Student: How does a nanobody grip a surface that mixes exposed backbone, charges and greasy side chains? Ours faces a cupin domain-containing protein from Actinomycetes.

Target: MAGTHKKPEELDTELTGGIKSGGEEWGEFTVRYVEVPAGTDVTPLLKGMPGDLCQCPHWGLMLKGEMWQRYADGSEMVTREGELFYWPPGHTGINHVDATFIEFSPTTDLRPVIEHMARLLE

Starting nanobody: QVQLVETGGGLVQAGGSLRLSCATSGFTFSEYSMGWYRQAPGKERELVASIWTDGLAPYADSVKGRFTISRDNAKNTISLEMNSLKPDDTAVYYCNILSALPDIPNNWGQGTQVTVSS

Modelled complex:
Amino acid sequence: MAGTHKKPEELDTELTGGIKSGGEEWGEFTVRYVEVPAGTDVTPLLKGMPGDLCQCPHWGLMLKGEMWQRYADGSEMVTREGELFYWPPGHTGINHVDATFIEFSPTTDLRPVIEHMARLLE
Amino acid sequence: QVQLVETGGGLVQAGGSLRLSCATSGFTFSEYSMGWYRQAPGKERELVASIWTDGLAPYADSVKGRFTISRDNAKNTISLEMNSLKPDDTAVYYCNILSALPDIPNNWGQGTQVTVSS
């Protein structure tokens, strides 16, 4: 398979529920570009998943703004603009400012999460 | 119908304190994260504090250590305790629901004015 490259903004995105996101499968990983408006708690989109949390790990880069992550054990972290991140399984998030990030996730772990969220956003 | 009623604003001197309250109805309050926003004249509305359903509360850097958000699931209310107030905190304060689901209408209350004099 030939390699690929593109700017994050060139990924084909959809606007659903105020969240703009889109992605492509690159080998065993899916890359996504995500824009989340300020004041978004993603936790209701995860209800019905194991633990009511996202079990897909994410690796990425925060391009703009910041995201607060919350884990099953009650621990929290904030990922700020310009930082590389790793969000291990069992997370959810909320943001106080508009946030833009790219994330890489194993496609087999991501697909059930995306399908679940899409069903709730219809 | 979702209703959000903010109270507790007023005029205070810099360094003073206020406690805001938000009475809510029309949704299952205990199932949603909530937040306090503020909007100063000529500026966009900004979220300054939020609170998860279990009470964990992230804050904007501009208010961290000075503001405390809390929730009472029995009364369907959230509160914002504001200490060490600065003139830059002058704004209309609003509460709202924080949800990525589109099944809850995005309604805004009238807000409550906070004015901090120097």
């Amino acid at each position: 398979m030939a390699g690929t490259h593109k700017k994050p903004e060139e990924l084909d995105t959809e606007l659903t529920g105020g969240i703009k996101s889109g992605g492509e499968e690159w080998g065993e990983f899916t890359v996504r570009y995500v824009e989340v408006p300020a004041g978004t708690d993603v936790t209701p989109l995860l209800k019905g998943m194991p633990g009511d949390l996202c079990q897909c790990p994410h690796w990425g880069l925060m391009l703009k703004g910041e995201m607060w992550q919350r884990y099953a054990d009650g621990s929290e972290m904030v990922t700020r603009e310009g930082e590389l991140f790793y969000w291990p399984p069992g997370h959810t998030g909320i943001n106080h400012v508009d946030a833009t990030f790219i994330e890489f996730s194993p496609t087999t772990d991501l697909r059930p999460v995306i399908e679940h969220m899409a069903r709730l956003l219809e | 119908q979702v209703q959000l009623v903010e109270t507790g604003g007023g005029l205070v001197q810099a360094g003073g304190s206020l406690r805001l309250s938000c009475a809510t109805s029309g949704f299952t309050f205990s199932e949603y994260s909530m937040g306090w926003y503020r909007q100063a004249p000529g500026k966009e509305r900004e979220l300054v504090a939020s609170i998860w359903t279990d009470g964990l509360a992230p804050y904007a850097d501009s208010v961290k250590g000075r503001f405390t958000i809390s929730r009472d699931n029995a009364k369907n209310t959230i509160s914002l305790e504001m200490n060490s107030l600065k003139p830059d905190d002058t704004a209309v304060y609003y509460c709202n629901i924080l949800s990525a689901l589109p099944d809850i209408p995005n309604n805004w209350g009238q807000g409550t004015q906070v004015t901090v004099s120097s």

Tutor: It has to pair the polar groups while covering the nonpolar ones. The binder's CDR2 meets target strands bearing Trp68 and Arg70, while CDR3 reaches target Asp41 and the helical Pro44 and Leu45. Numbering is sequential along each chain, with no antibody scheme. Every structure and outcome here is a computed prediction, not a laboratory measurement. We compare each mutant with the reference, the best design so far.

Student: What consequence do S33M, L56R and Y59M have for binding?

Tutor: Predicted binding becomes far weaker, with no reliable pose. Binder Ser33 in CDR1 loses the hydroxyl available to bond with target Asp41, and arginine replaces a leucine lying against the positive target Arg70. Either could hurt, though the swaps, including that of the marginal Tyr59, cannot be separated.

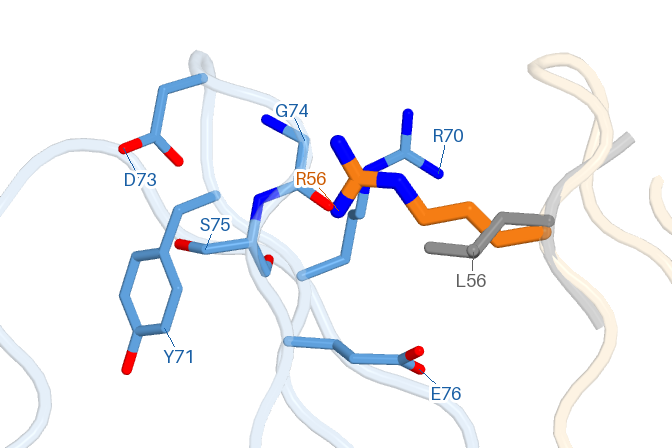
L56R, overlaid on the earlier pose near target Arg70 and Glu76, with the old side chain gray, the new orange and the target blue. Only one of the repeated predictions is pictured each time, with dashes for its possible hydrogen bonds; the text goes by what most predictions agree on, which may be fewer bonds.

Student: Suppose we introduce P58I. What happens?

Tutor: Binding would likely improve. Proline at this CDR2 position rests on target Trp68; isoleucine also reaches target His96, plausibly covering both rings with its branched hydrocarbon. This mutant becomes the reference.

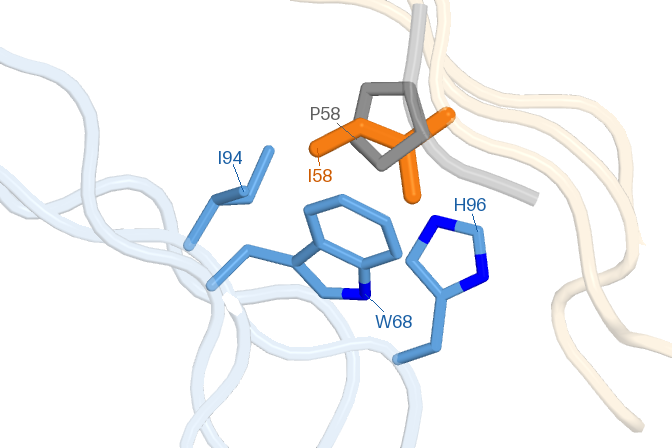
P58I beside target Trp68, Ile94 and His96.

Student: If we make P105T, do we lose affinity?

Tutor: No, predicted affinity is about the same. Neither residue at this CDR3 position touches the target consistently, although binder Trp52 loses contact with target Gly93. The reference stands.

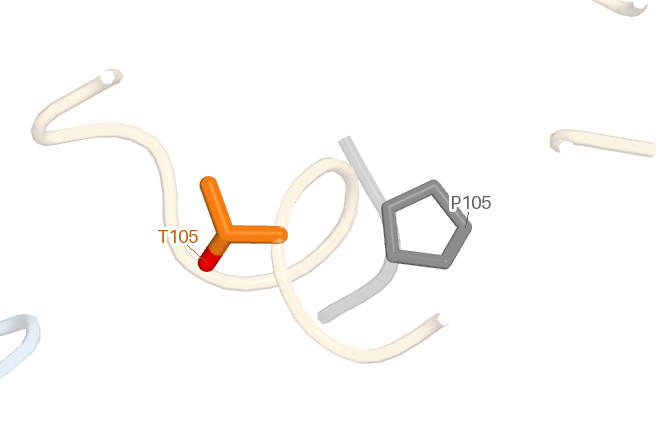
P105T, with the old binder overlaid on the new pose and no target residue nearby.

Student: True or false: D54E, L98Y and A100N together strengthen binding.

Tutor: False; modelled binding gets much weaker. Glu54 preserves the salt bridge to target Arg70. In CDR3, Tyr98 adds a hydrogen bond to target His96, while Asn100 trades alanine's backbone bond with target Asp41 for a bond to Gly17. The pose shifts, and binder Trp52 leaves target Thr92 and Gly93. Perhaps the larger residues push the binder out of place.

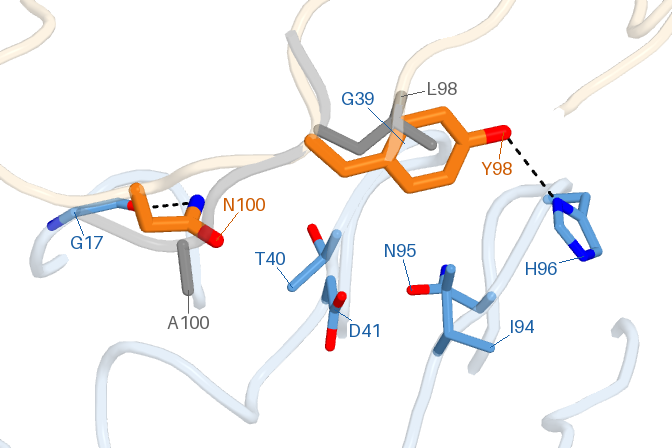
L98Y and A100N among target Gly17, Asp41, Ile94 and His96.

Student: After T53P, how well does the nanobody bind?

Tutor: Probably about as well as before. This CDR2 position makes no lasting target contact either way, and the loop apparently tolerates proline's rigidity. We keep the reference.

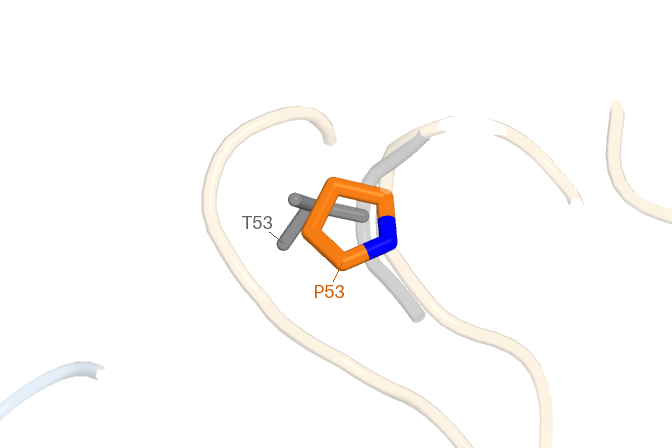
T53P, with no target residue close enough to draw.

Student: What do L56Q, I58F and Y59D do to binding?

Tutor: They weaken it greatly in the prediction. Gln56 hydrogen-bonds to target Arg70 and Glu76, Phe58 still meets Trp68 and His96, and the backbone of Asp59 bonds to His96, though binder Ser50 stops packing there. These contacts hardly explain the drop. Possibly the new polar groups cost more to pull from water than their bonds repay.

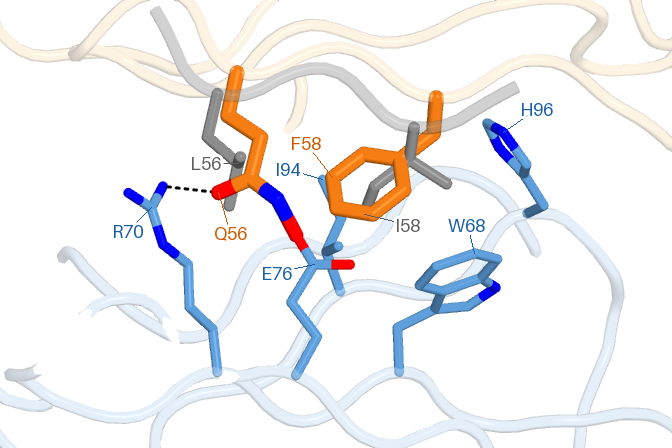
I58F and L56Q near target Trp68, Arg70, Glu76 and His96.

Student: Suppose CDR3 receives S99T, L101F and I104L.

Tutor: Binding would likely improve. Phe101 keeps leucine's contacts with target Pro44 and Leu45 and extends to Leu120 and Leu121, which binder Pro102 stops touching. Thr99 only grazes the target, Leu104 has no regular contact, and binder Ala100 gains a backbone bond to target Gly18. A broad ring suits that greasy helical patch, but no swap is isolated. All three enter the reference.

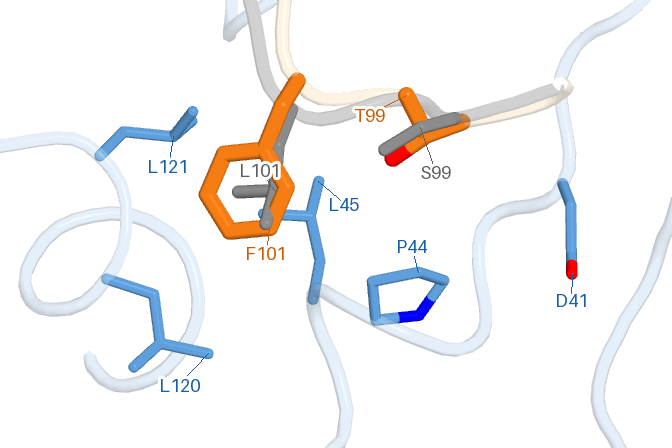
L101F and S99T with target Asp41, Pro44, Leu45, Leu120 and Leu121.

Student: Do we lose affinity with W52F, D54K and F101L?

Tutor: Yes, predicted affinity falls sharply, and no trustworthy pose emerges. Binder Trp52 had spanned target Asp41, Arg70, Thr92 and Ile94, and phenylalanine offers less surface. Lysine replaces Asp54's salt bridge to target Arg70 with a like charge, while Leu101 gives up the ring. All could contribute.

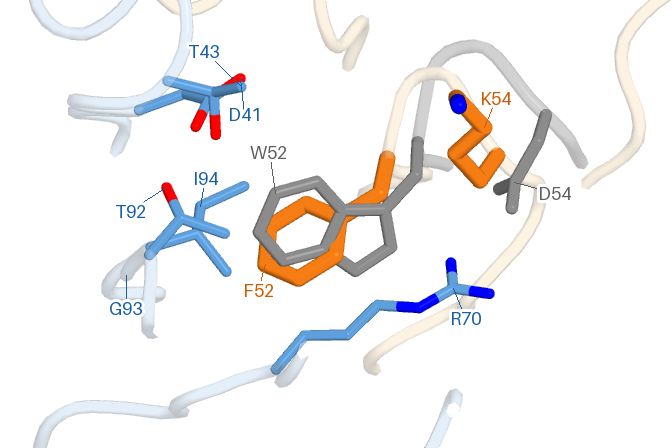
W52F and D54K near target Asp41, Arg70, Thr92 and Ile94.

Student: True or false: L98N strengthens binding.

Tutor: False; computed binding is far weaker. Asparagine touches target Gly39 and Ile94 just as leucine does, but presumably a polar amide is poorly satisfied against that nonpolar surface. Backbone bonds also change: binder Thr99 gains one to target Gly39, and Ala100 loses its bond to Gly18.

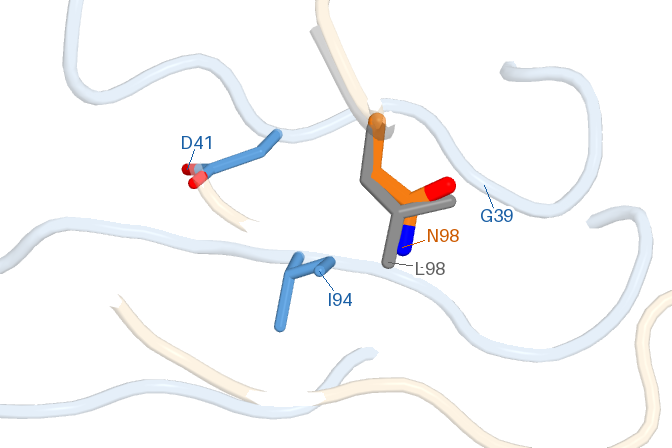
L98N beside target Gly39, Asp41 and Ile94.

Student: How well does it bind after I58P?

Tutor: Probably much less well. The restored proline keeps target Trp68 but loses His96, supporting the idea that isoleucine's extra reach matters.

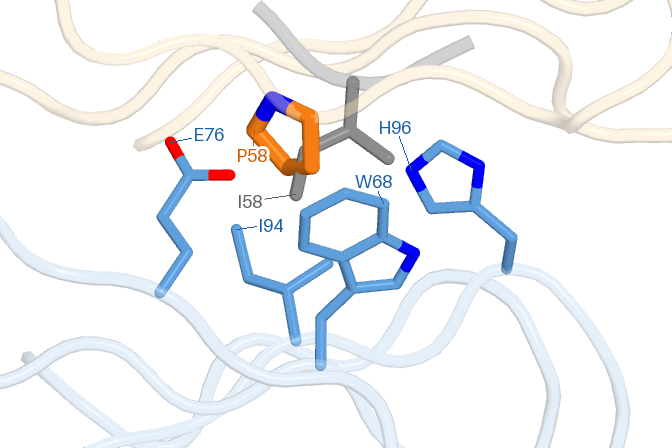
I58P facing target Trp68, Ile94 and His96.

Student: What consequence does I58N have?

Tutor: Predicted binding becomes weaker. Asparagine stays on target Trp68, and both it and binder Trp52 gain hydrogen bonds to target Glu76. The His96 contact disappears, however, and the polar bonds seem not to replace that packing.

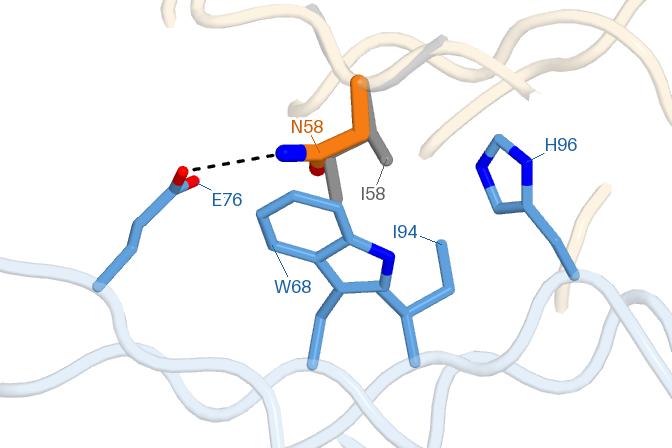
I58N among target Trp68, Glu76 and His96.

Student: Suppose we introduce E31I, D54S and L98F.

Tutor: Binding would probably weaken greatly. Ser54 cannot keep the salt bridge to target Arg70, and binder Leu56 loses that arginine too. Phe98 adds contact with target Thr40, yet binder Ser50 and Trp52 stop packing on His96 and Thr92, respectively, as they do in the Tyr98 mutant. Position 31 merely brushes the target either way. Lost charge pairing and excess bulk are both suspects.

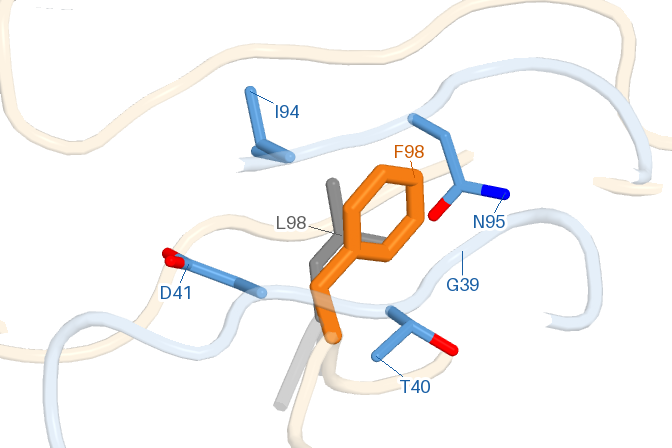
L98F against target Gly39, Thr40 and Ile94.

Student: If we make Y32G, I58M and F101T, do we lose affinity?

Tutor: Yes, the predicted loss is large, and the pose is uncertain. Glycine removes the CDR1 ring resting on target Pro44, threonine is probably too small to span the helical patch, and methionine offers target Trp68 and His96 a floppier partner. Their shares of the loss are unknown.

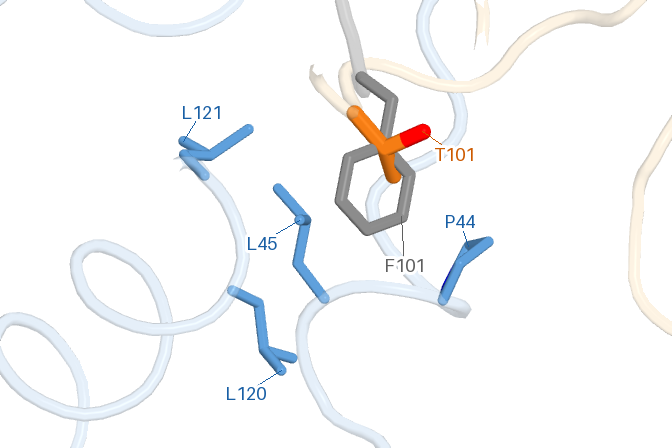
F101T near target Pro44, Leu45, Leu120 and Leu121.

Student: True or false: Y32P strengthens binding.

Tutor: False; modelled binding gets far weaker. Tyrosine lies against target Pro44, a favorable pairing of rings, whereas the new proline holds no contact. It may also distort CDR1 beside binder Ser33.

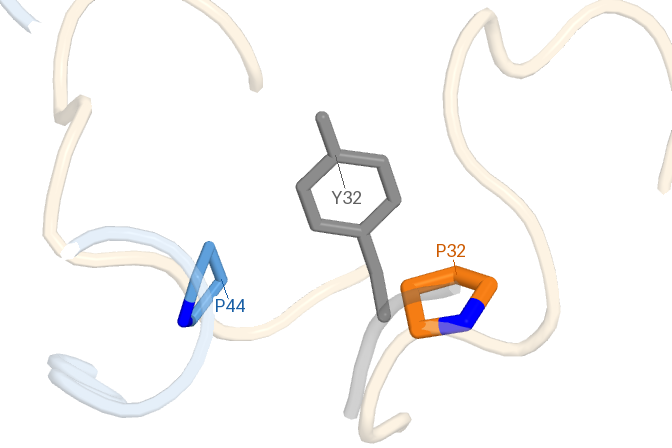
Y32P next to target Pro44.

Student: After T53P, D103E and P105T, how well does it bind?

Tutor: Probably better than before, so all three join the reference. None touches the target steadily, but the backbone bond to target Asp41 passes from binder Ala100 to Leu98, suggesting that CDR3 settles differently. T53P and P105T were each about neutral on an earlier reference; D103E, the combination or the new background could be responsible.

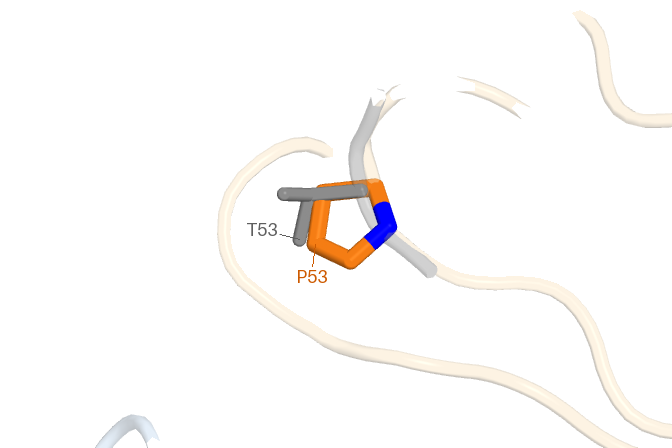
T53P, with no target residue within drawing range.

Student: What happens to binding with Y32R, I58S and F101L?

Tutor: It is predicted to become much weaker, with no dependable pose. The binder gives up both aromatic rings on target Pro44, and serine is likely too short and polar to cover target Trp68 and His96. The damage cannot be assigned to one swap.

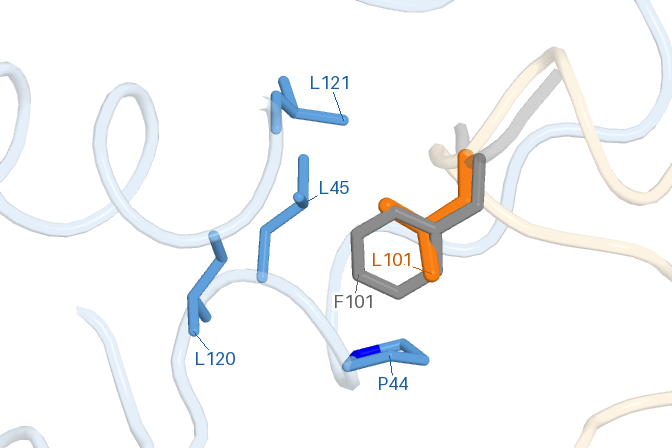
F101L, overlaid on the earlier pose beside target Pro44, Leu45, Leu120 and Leu121.

Student: Suppose we introduce L56W.

Tutor: Probably little change at all. Tryptophan keeps target Arg70, adds Trp68 and hydrogen-bonds to Glu76. Meanwhile binder Trp52 loses target Asp41 and binder Leu98 loses Ile94, so gains and losses may cancel. The reference stays.

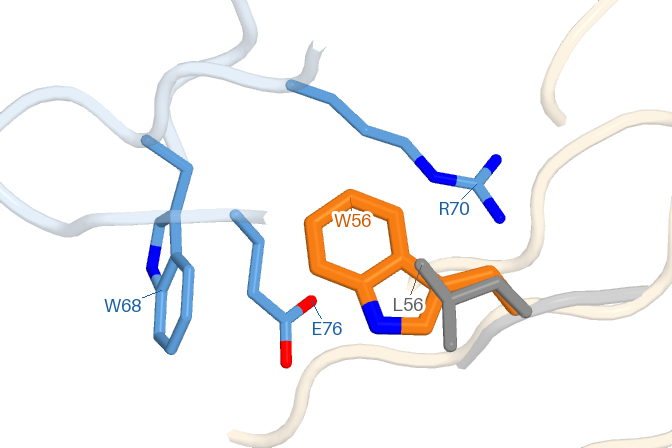
L56W with target Trp68, Arg70 and Glu76.

Student: Which design is best overall?

Tutor: The one carrying T53P, P58I, S99T, L101F, D103E, I104L and P105T. It has a confidently modelled interface and is predicted to bind far better than the start.

Final nanobody: QVQLVETGGGLVQAGGSLRLSCATSGFTFSEYSMGWYRQAPGKERELVASIWPDGLAIYADSVKGRFTISRDNAKNTISLEMNSLKPDDTAVYYCNILTAFPELTNNWGQGTQVTVSS

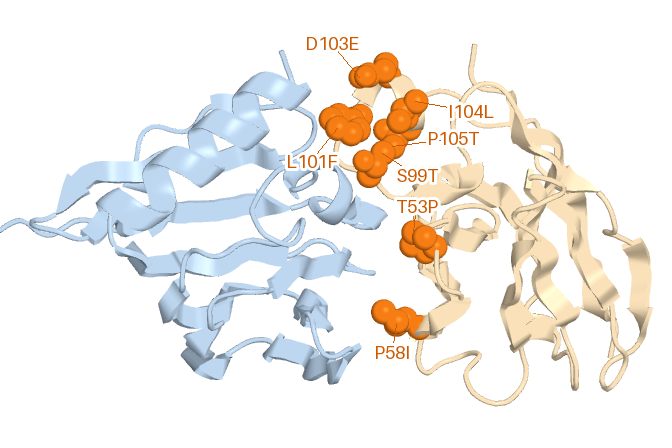
The final complex, target pale blue and binder pale orange, with side chains that differ from the start as orange spheres.

Student: So what does this target want from a binder?

Tutor: The predictions favor well-fitted nonpolar side chains. Single swaps give the clearest support for binder Ile58 across target Trp68 and His96, Leu98 against Gly39 and Ile94, and Tyr32 on Pro44. Combined swaps suggest keeping Phe101 on the target's helical patch and Trp52 over its strands.

The favored polar links are binder Asp54 to target Arg70, Ser33 to Asp41, Ser50 to His96, Glu31 to Lys47, and CDR3 backbone bonds to Asp41 and Gly18, though none is tested alone. Binder positions 53, 56 and 105 allow some change.

The predictions argue against proline at binder positions 32 or 58 and asparagine at 58 or 98. More tentatively, avoid aromatic bulk at 98, smaller residues at 52 or 101, and positive charges facing target Arg70. Extra hydrogen bonds seem a poor trade when they cost the packing already in place.